The target is a tetratricopeptide repeat protein from Aliarcobacter.

Target sequence: MKKILVSLGLALTISFGTTLDEGVVAYKKGDYKAGLVIFEDLASKNDAIAQYYLGIMYDNGFGVKQDYLKAKEWYEKVAAKGMPKAHYNLGIMYYNGFGVKQNYLKSKEWFIKACNGGFKPGCKIINKELKQLGY

Starting binder sequence: SSEEMKKLIREKMLERAEKMLEERKKRREERKKKGGGESSKDDIEEDKKQVALTAILTFTALLYDLNDDGDEEKLEKDIAEFRNTAIETLKKMQ

Predicted starting complex, target first:
Amino acid sequence: MKKILVSLGLALTISFGTTLDEGVVAYKKGDYKAGLVIFEDLASKNDAIAQYYLGIMYDNGFGVKQDYLKAKEWYEKVAAKGMPKAHYNLGIMYYNGFGVKQNYLKSKEWFIKACNGGFKPGCKIINKELKQLGY
Amino acid sequence: SSEEMKKLIREKMLERAEKMLEERKKRREERKKKGGGESSKDDIEEDKKQVALTAILTFTALLYDLNDDGDEEKLEKDIAEFRNTAIETLKKMQ
């Protein structure tokens, strides 16, 4: 009985928000199914980090079939909340036309937002790769 | 381990890059069949550049999310090593 209650308590903890770190740990271990369950629950409760990880998982096909339209939808929600890594990933999507019509100028705008938000890789792409392309 | 996850991400990103380049090759071949002009060497080289850059940028984002110990020097070294590998891998493709 005590063993069962502890196991159920762990499962409930993983399911209920105090488990964001557990979702991230599962993702980092490659346990994408466990991560997905946690991130879907937390994203439905408007957790920005869980929404970001869903974006990553759909973008790359981690634990789900790759889907750029779903990835873009999640990244846009998180970008509206000001997350620089979501800005950076939208920059990549516009650079390549992933789930959107390709647009280098819009890509640059997203990378600028990532850079200004403190995500240094966004600054590097503006000052080097996009500049070399004339943007 | 974190190092093993990093290795899996590296392999997946190289696989995606190869697939992206093959898809671009297929599109060039379809345009040629429909009476479009033959692709130049500059067009093929530009495809390789854009695919390599995409792979490097995506790997960078994924590695920053994976960075447990905050060691930016190690992170930049891993990104540079991936950059070299991606460029060499795509150079071999035709």

Nothing here has been measured: every structure and every effect on binding is a model's prediction.

If we swap in arginine 24 to glycine, leucine 57 to glycine and threonine 60 to isoleucine, does the binder hold on any differently? In helix 2, Leu57 nestles against target Tyr88, Ile92 and Ile125, and Thr60 meets target Pro121. Arg24, in helix 1, has no steady partner.

Result: Yes, its predicted hold is far weaker. Ile60 still meets Pro121, but Gly57 keeps only a backbone hydrogen bond to Tyr88. Lost hydrophobic packing is a plausible cause, though glycines can also destabilize helices.

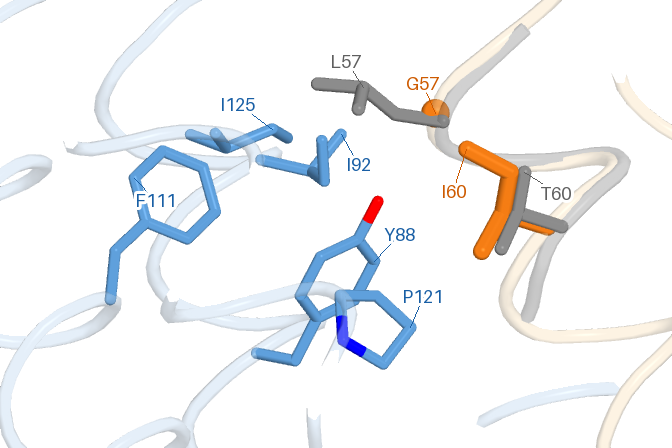
Leucine 57 to glycine and threonine 60 to isoleucine near target Tyr88, Ile92, Pro121 and Ile125, with old side chains gray, new ones orange and target residues blue. In every panel, a dashed line is a polar contact in that particular model; the text goes by what most predictions agree on, which may be fewer bonds.

Does glutamine 50 to histidine improve complementarity? Gln50, in helix 2, only grazes target Tyr95 and Tyr104.

Result: Yes, predicted binding improves, and this becomes the working design. His50 hydrogen-bonds to Tyr95 and rests against it and target Leu133. A ring offering both a flat face and polar nitrogens probably suits this patch.

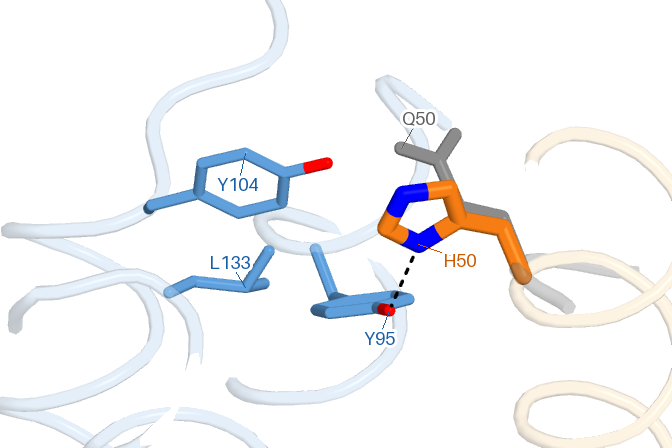
Glutamine 50 to histidine beside target Tyr95, Tyr104 and Leu133.

Would lysine 12 to proline make a stronger or weaker binder? Lys12, in helix 1, lies against target Phe62.

Result: Neither; predicted binding is comparable, so Lys12 stays. Pro12 scarcely reaches Phe62, suggesting that this contact matters little.

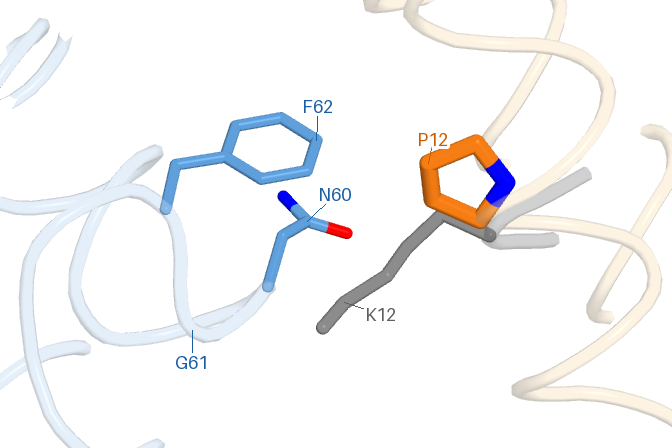
Lysine 12 to proline beside target Asn60 and Phe62.

Do arginine 10 to lysine, leucine 53 to isoleucine and threonine 54 to serine represent an improvement? Arg10 has no lasting contact. In helix 2, Leu53 touches target Tyr95, Ile125 and Glu129, while Thr54 meets target Phe98 and hydrogen-bonds to target Asn96.

Result: No; modelled binding is neither better nor worse, and the edits are dropped. Ile53 trades Ile125 for target Leu133, and Ser54 keeps its hydrogen bond. These conservative swaps seem to preserve the essential chemistry.

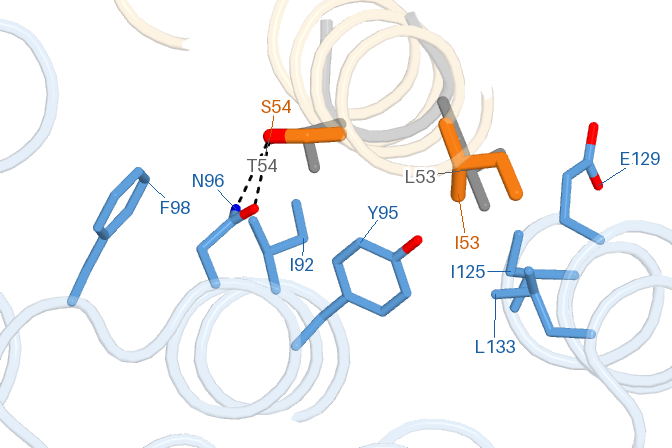
Leucine 53 to isoleucine and threonine 54 to serine near target Tyr95, Asn96 and Glu129.

Should we expect glutamate 76 to serine to boost binding? Glu76, in helix 3, forms a salt bridge with target Lys124.

Result: No, expect no change; Glu76 stays. Serine loses the bridge, which may be worth little because water competes for charged groups.

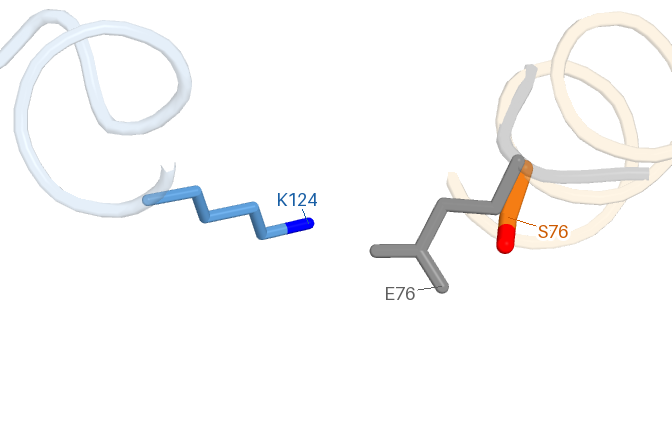
Glutamate 76 to serine beside target Lys124.

Does arginine 16 to tyrosine make the binder bind better? From helix 1, Arg16 forms a salt bridge with target Asp59 and hydrogen-bonds to target Asn60 and Tyr68.

Result: No, it is predicted to bind worse. Tyr16 keeps the Tyr68 bond and reaches target Phe98, but loses Asp59 and Asn60. Arginine's long, charged hydrogen-bond donor probably fits this polar cluster better.

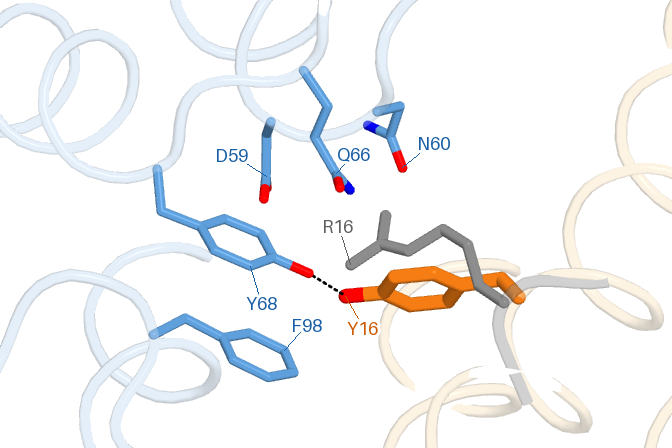
Arginine 16 to tyrosine near target Asp59, Asn60, Tyr68 and Phe98.

With leucine 8 to alanine, does the binder hold on any differently? Leu8, in helix 1, makes no consistent target contact.

Result: Not really; the prediction is as before, and Leu8 stays. Alanine finds no partner either, so little seems at stake.

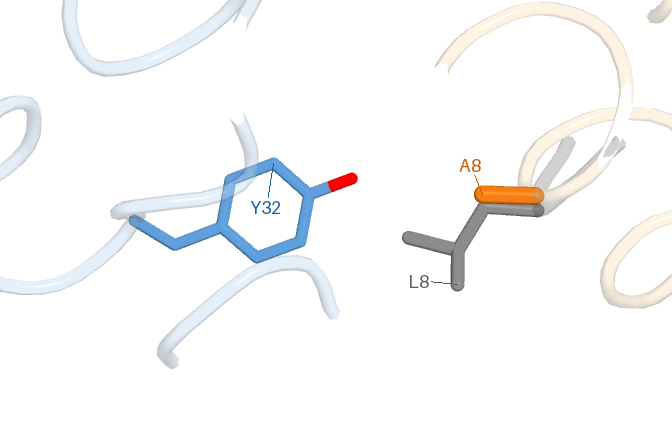
Leucine 8 to alanine near target Tyr32.

Does serine 1 to aspartate improve the fit? Ser1 sits at the binder's tip, away from the target.

Result: No, computed binding is unchanged, and Ser1 stays. The new charge is presumably too distant to matter.

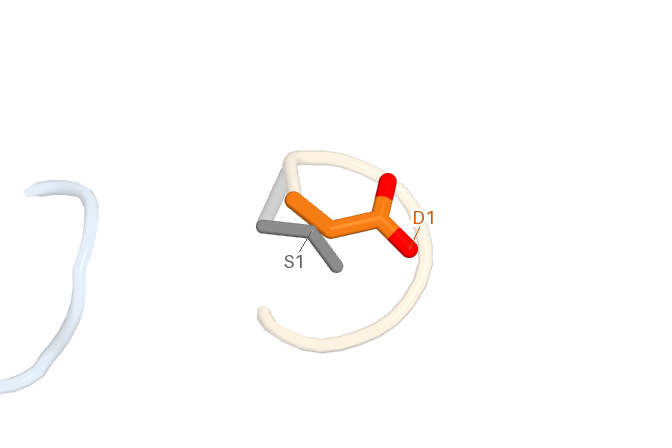
Serine 1 to aspartate, with no target residue close enough to draw.

Would methionine 5 to leucine, isoleucine 9 to leucine and threonine 58 to valine strengthen or weaken binding? In helix 1, Met5 touches target Tyr32 and Ile9 has no steady partner. Thr58, in helix 2, brushes target Asn60 and Ile92.

Result: Neither; the prediction is comparable, and none is kept. Leu5 shifts to target Lys28, Leu9 reaches target Phe62, and Val58 settles against Ile92. Extra contacts need not bring a gain.

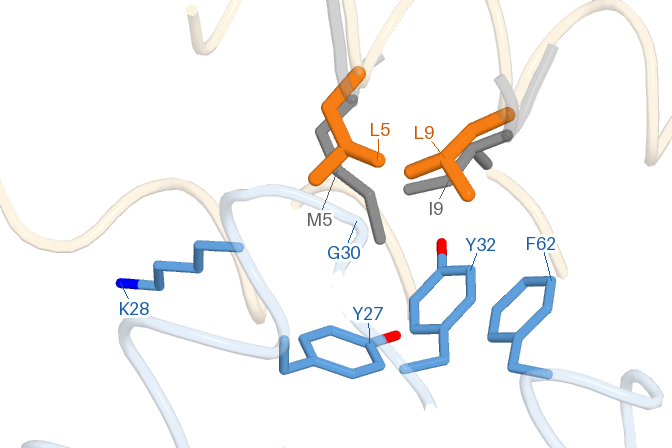
Methionine 5 to leucine and isoleucine 9 to leucine near target Lys28, Tyr32 and Phe62.

Is threonine 54 to serine an improvement on its own? Thr54 touches target Asn96 and Phe98, hydrogen-bonding to the former.

Result: No; predicted binding is level, so Thr54 stays. Serine keeps the bond and leans toward target Tyr95, suggesting threonine's methyl group is dispensable.

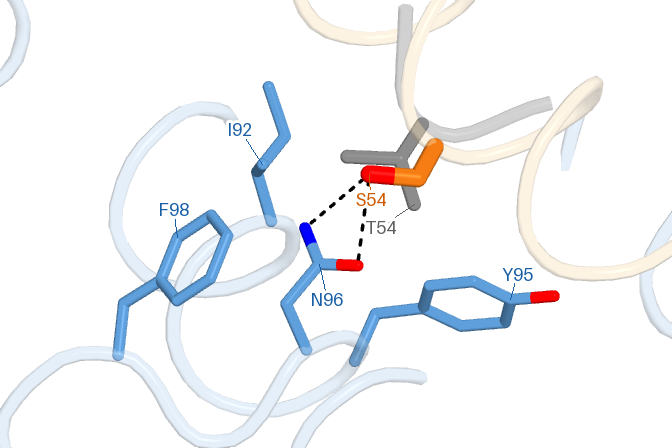
Threonine 54 to serine near target Tyr95, Asn96 and Phe98.

Should we expect a boost from methionine 20 to histidine, leucine 66 to glutamine and isoleucine 87 to lysine? Met20, in helix 1, touches target Phe98, and Leu66, in helix 2, touches target Lys28. Ile87, in helix 3, has no steady partner.

Result: Yes, a boost is predicted, and all three join the working design. His20 meets both Phe98 and target Asn96, Gln66 stays against Lys28, and Lys87 remains unpaired. Histidine may suit that mixed aromatic and polar surface, but no edit can be credited alone.

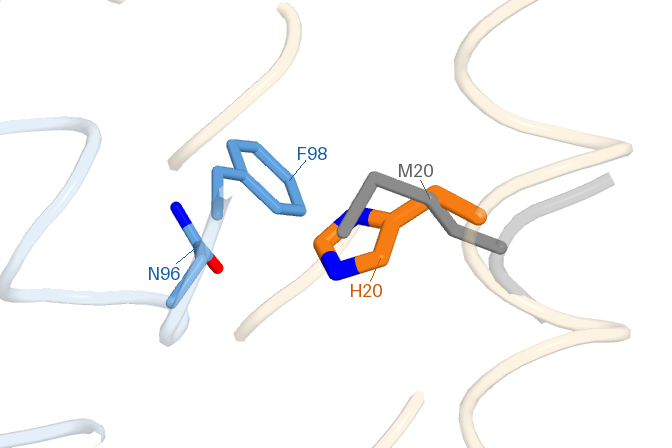
Methionine 20 to histidine beside target Asn96 and Phe98.

Do methionine 5 to glutamine, arginine 27 to leucine and glutamine 66 to proline help binding? Met5 now lies against target Lys29 and Gly30, and Gln66 against target Lys28. Arg27 has no regular contact.

Result: No, predicted binding worsens. Gln5 moves to Lys28, Pro66 leaves it, and binder Asp65 loses its hydrogen bond to target Tyr52. Proline may distort helix 2, although the other edits could contribute.

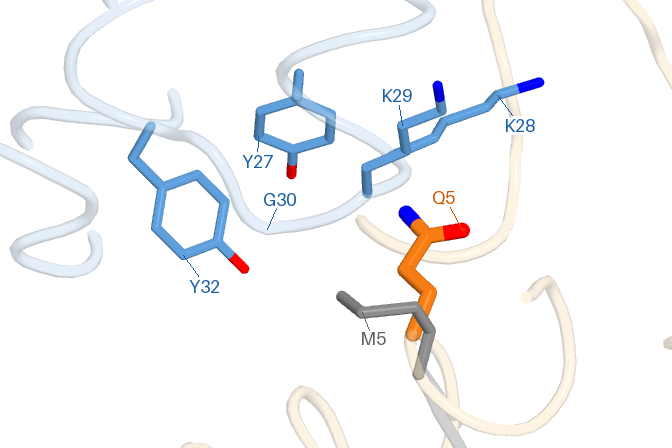
Methionine 5 to glutamine near target Lys28, Lys29 and Gly30.

If we swap in lysine 12 to arginine, threonine 58 to arginine and alanine 61 to serine, does the hold change? Lys12 meets target Phe62, Thr58 skims target Asn60 and Ile92, and Ala61, in helix 2, sits against target Tyr88.

Result: Not really; the prediction is the same, and the edits are dropped. Arg58 hydrogen-bonds to target Tyr68 and Ser61 to target Asn89, while Arg12 drifts from Phe62. Gains and losses may cancel.

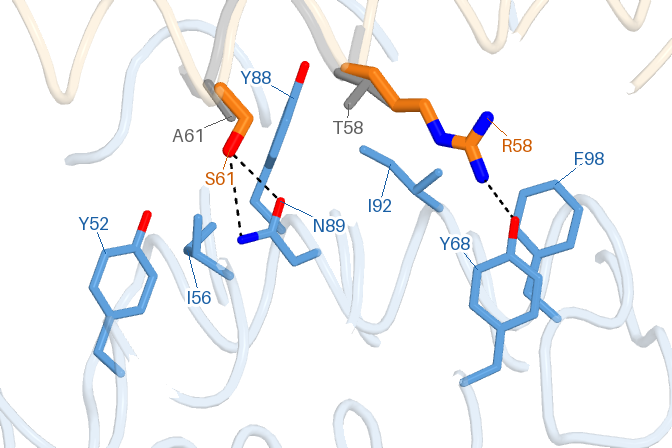
Alanine 61 to serine and threonine 58 to arginine near target Tyr68, Tyr88 and Asn89.

Do methionine 5 to alanine, arginine 24 to leucine and leucine 53 to isoleucine improve complementarity? Met5 touches target Lys29 and Gly30, Arg24 grazes target Asn96, and Leu53 meets target Tyr95 and Glu129.

Result: No, predicted binding worsens greatly. The model cannot place the binder reliably, so contacts offer no explanation. Ile53 was tolerated earlier, which casts more suspicion on the other edits.

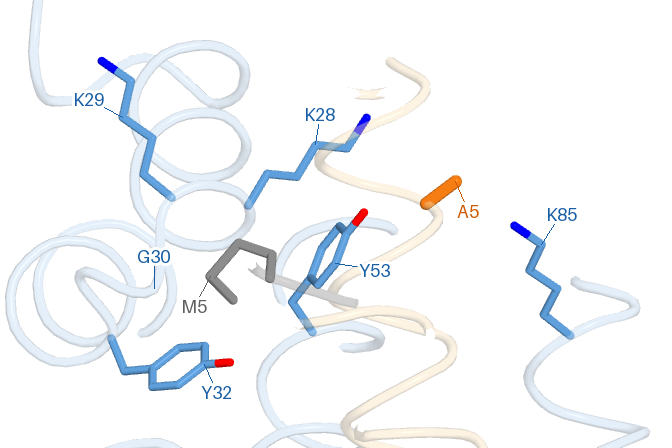
Methionine 5 to alanine, overlaid on the working design's pose, near target Lys29, Gly30 and Tyr32.

Would alanine 61 to serine alone give a stronger or weaker binder? Ala61 rests against target Tyr88.

Result: Neither; modelled binding is comparable, and Ala61 stays. Serine again adds a hydrogen bond to target Asn89, perhaps only repaying the cost of taking its hydroxyl out of water.

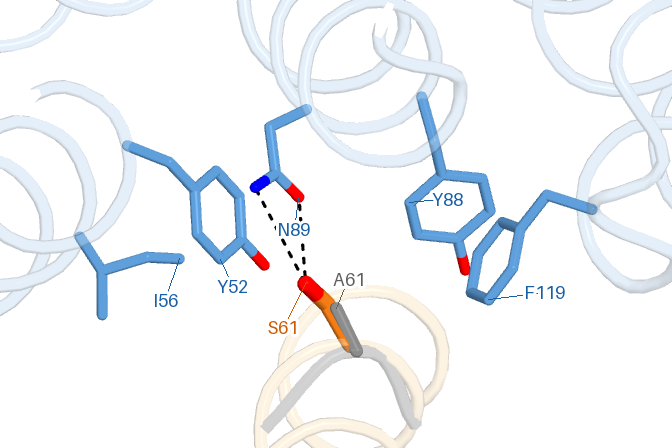
Alanine 61 to serine near target Tyr88 and Asn89.

Are leucine 62 to phenylalanine, tyrosine 64 to glutamine and glutamate 72 to aspartate an improvement? In helix 2, Leu62 meets target Ile56 and Phe62, and Tyr64 covers target Phe119 and Pro121. Glu72, in helix 3, just reaches target Lys120.

Result: No, a large predicted regression. Gln64 loses Pro121, Asp72 loses Lys120, and the new phenylalanine additionally touches target Asn60. Losing the ring at 64 or crowding at 62 could be responsible.

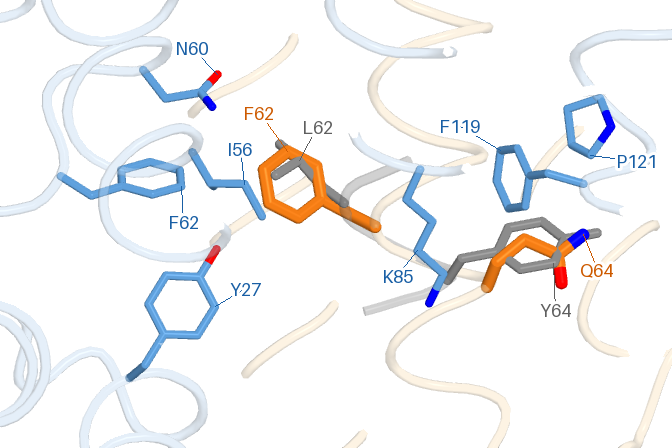
Leucine 62 to phenylalanine and tyrosine 64 to glutamine near target Ile56, Phe62, Phe119 and Pro121.

Should we expect lysine 12 to glutamine, leucine 53 to methionine and tyrosine 64 to tryptophan to boost binding? Lys12 touches target Phe62, Leu53 target Tyr95 and Glu129, and Tyr64 target Phe119 and Pro121.

Result: No, expect a decline. Each replacement keeps those partners, so the contacts give no clear reason.

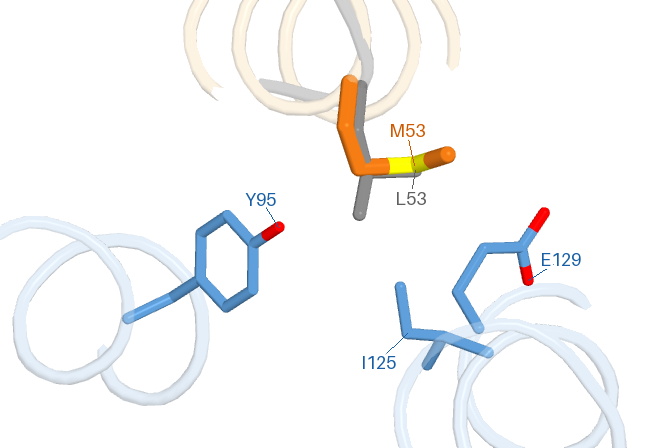
Leucine 53 to methionine near target Tyr95, Ile125 and Glu129.

Does leucine 57 to lysine make it bind better? Leu57 fills the space by target Tyr88, Ile92 and Ile125.

Result: No, it is predicted to bind far worse. Lys57 gains a salt bridge with target Glu129 but stops packing against Tyr88, and binder His50 loses its bond to target Tyr95. Together with the glycine variant, this suggests the site needs hydrophobic bulk, which a salt bridge cannot replace.

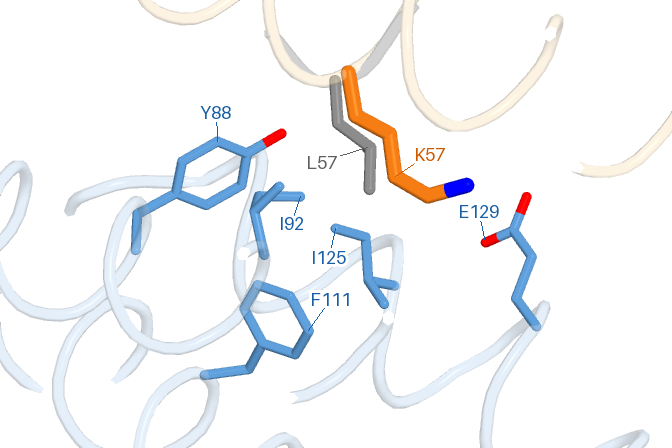
Leucine 57 to lysine near target Tyr88, Ile92, Ile125 and Glu129.

With arginine 24 to leucine, aspartate 65 to glutamate and glutamate 76 to glutamine, does the binder hold on differently? Arg24 brushes target Asn96. Asp65, in helix 2, hydrogen-bonds to target Tyr52 and pairs with target Lys85, while Glu76 pairs with target Lys124.

Result: Yes, its predicted hold drops sharply, and no reliable placement emerges. Longer Glu65 might misalign its polar contacts. However, every variant replacing Arg24 fares far worse, so that residue may matter, though it is never edited alone.

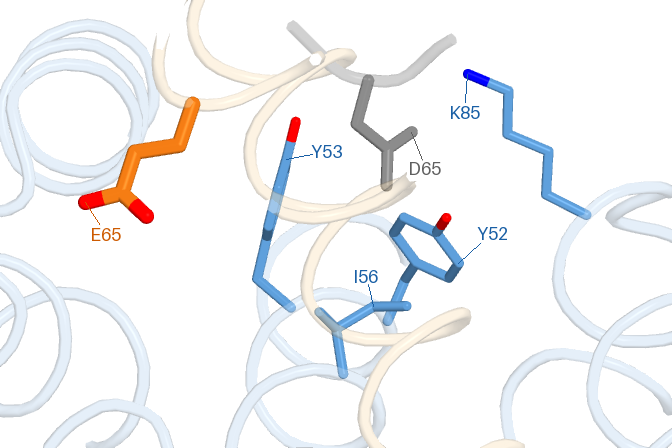
Aspartate 65 to glutamate, overlaid on the working design's pose, near target Tyr52 and Lys85.

The best design overall comes from round 11, carrying glutamine 50 to histidine, methionine 20 to histidine, leucine 66 to glutamine and isoleucine 87 to lysine. It is predicted to bind better than the start, with a confidently modelled interface.

Final sequence: SSEEMKKLIREKMLERAEKHLEERKKRREERKKKGGGESSKDDIEEDKKHVALTAILTFTALLYDQNDDGDEEKLEKDIAEFRNTAKETLKKMQ

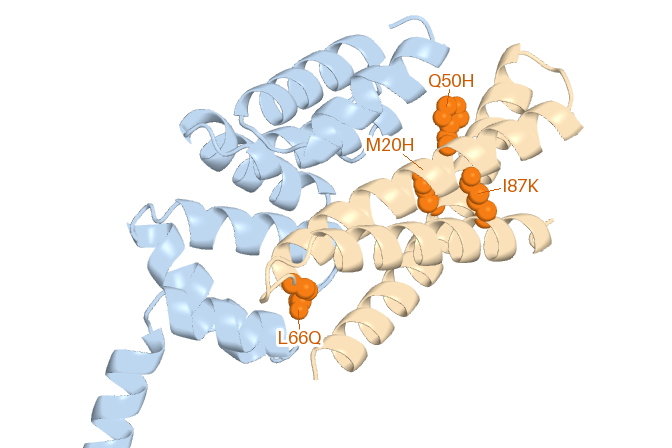
The final complex, with the target pale blue, the binder pale orange and side chains that differ from the start as orange spheres.

What does this target want? The predictions favor hydrophobic leucine at binder position 57 against target Tyr88, Ile92 and Ile125, histidine at 50 beside target Tyr95, and arginine at 16 for target Asp59, Asn60 and Tyr68. Binder position 54 accepts either small hydroxyl side chain facing target Asn96, and 61 takes alanine or serine.

Grouped edits give softer support to the binder's His20, Gln66 and Lys87, and to keeping Arg24, Leu62, Tyr64 and Asp65. The predictions argue against lysine or glycine at 57, tyrosine at 16 and, tentatively, proline at 66. An added hydrogen bond or salt bridge is no guarantee of better predicted binding, especially when it costs hydrophobic packing.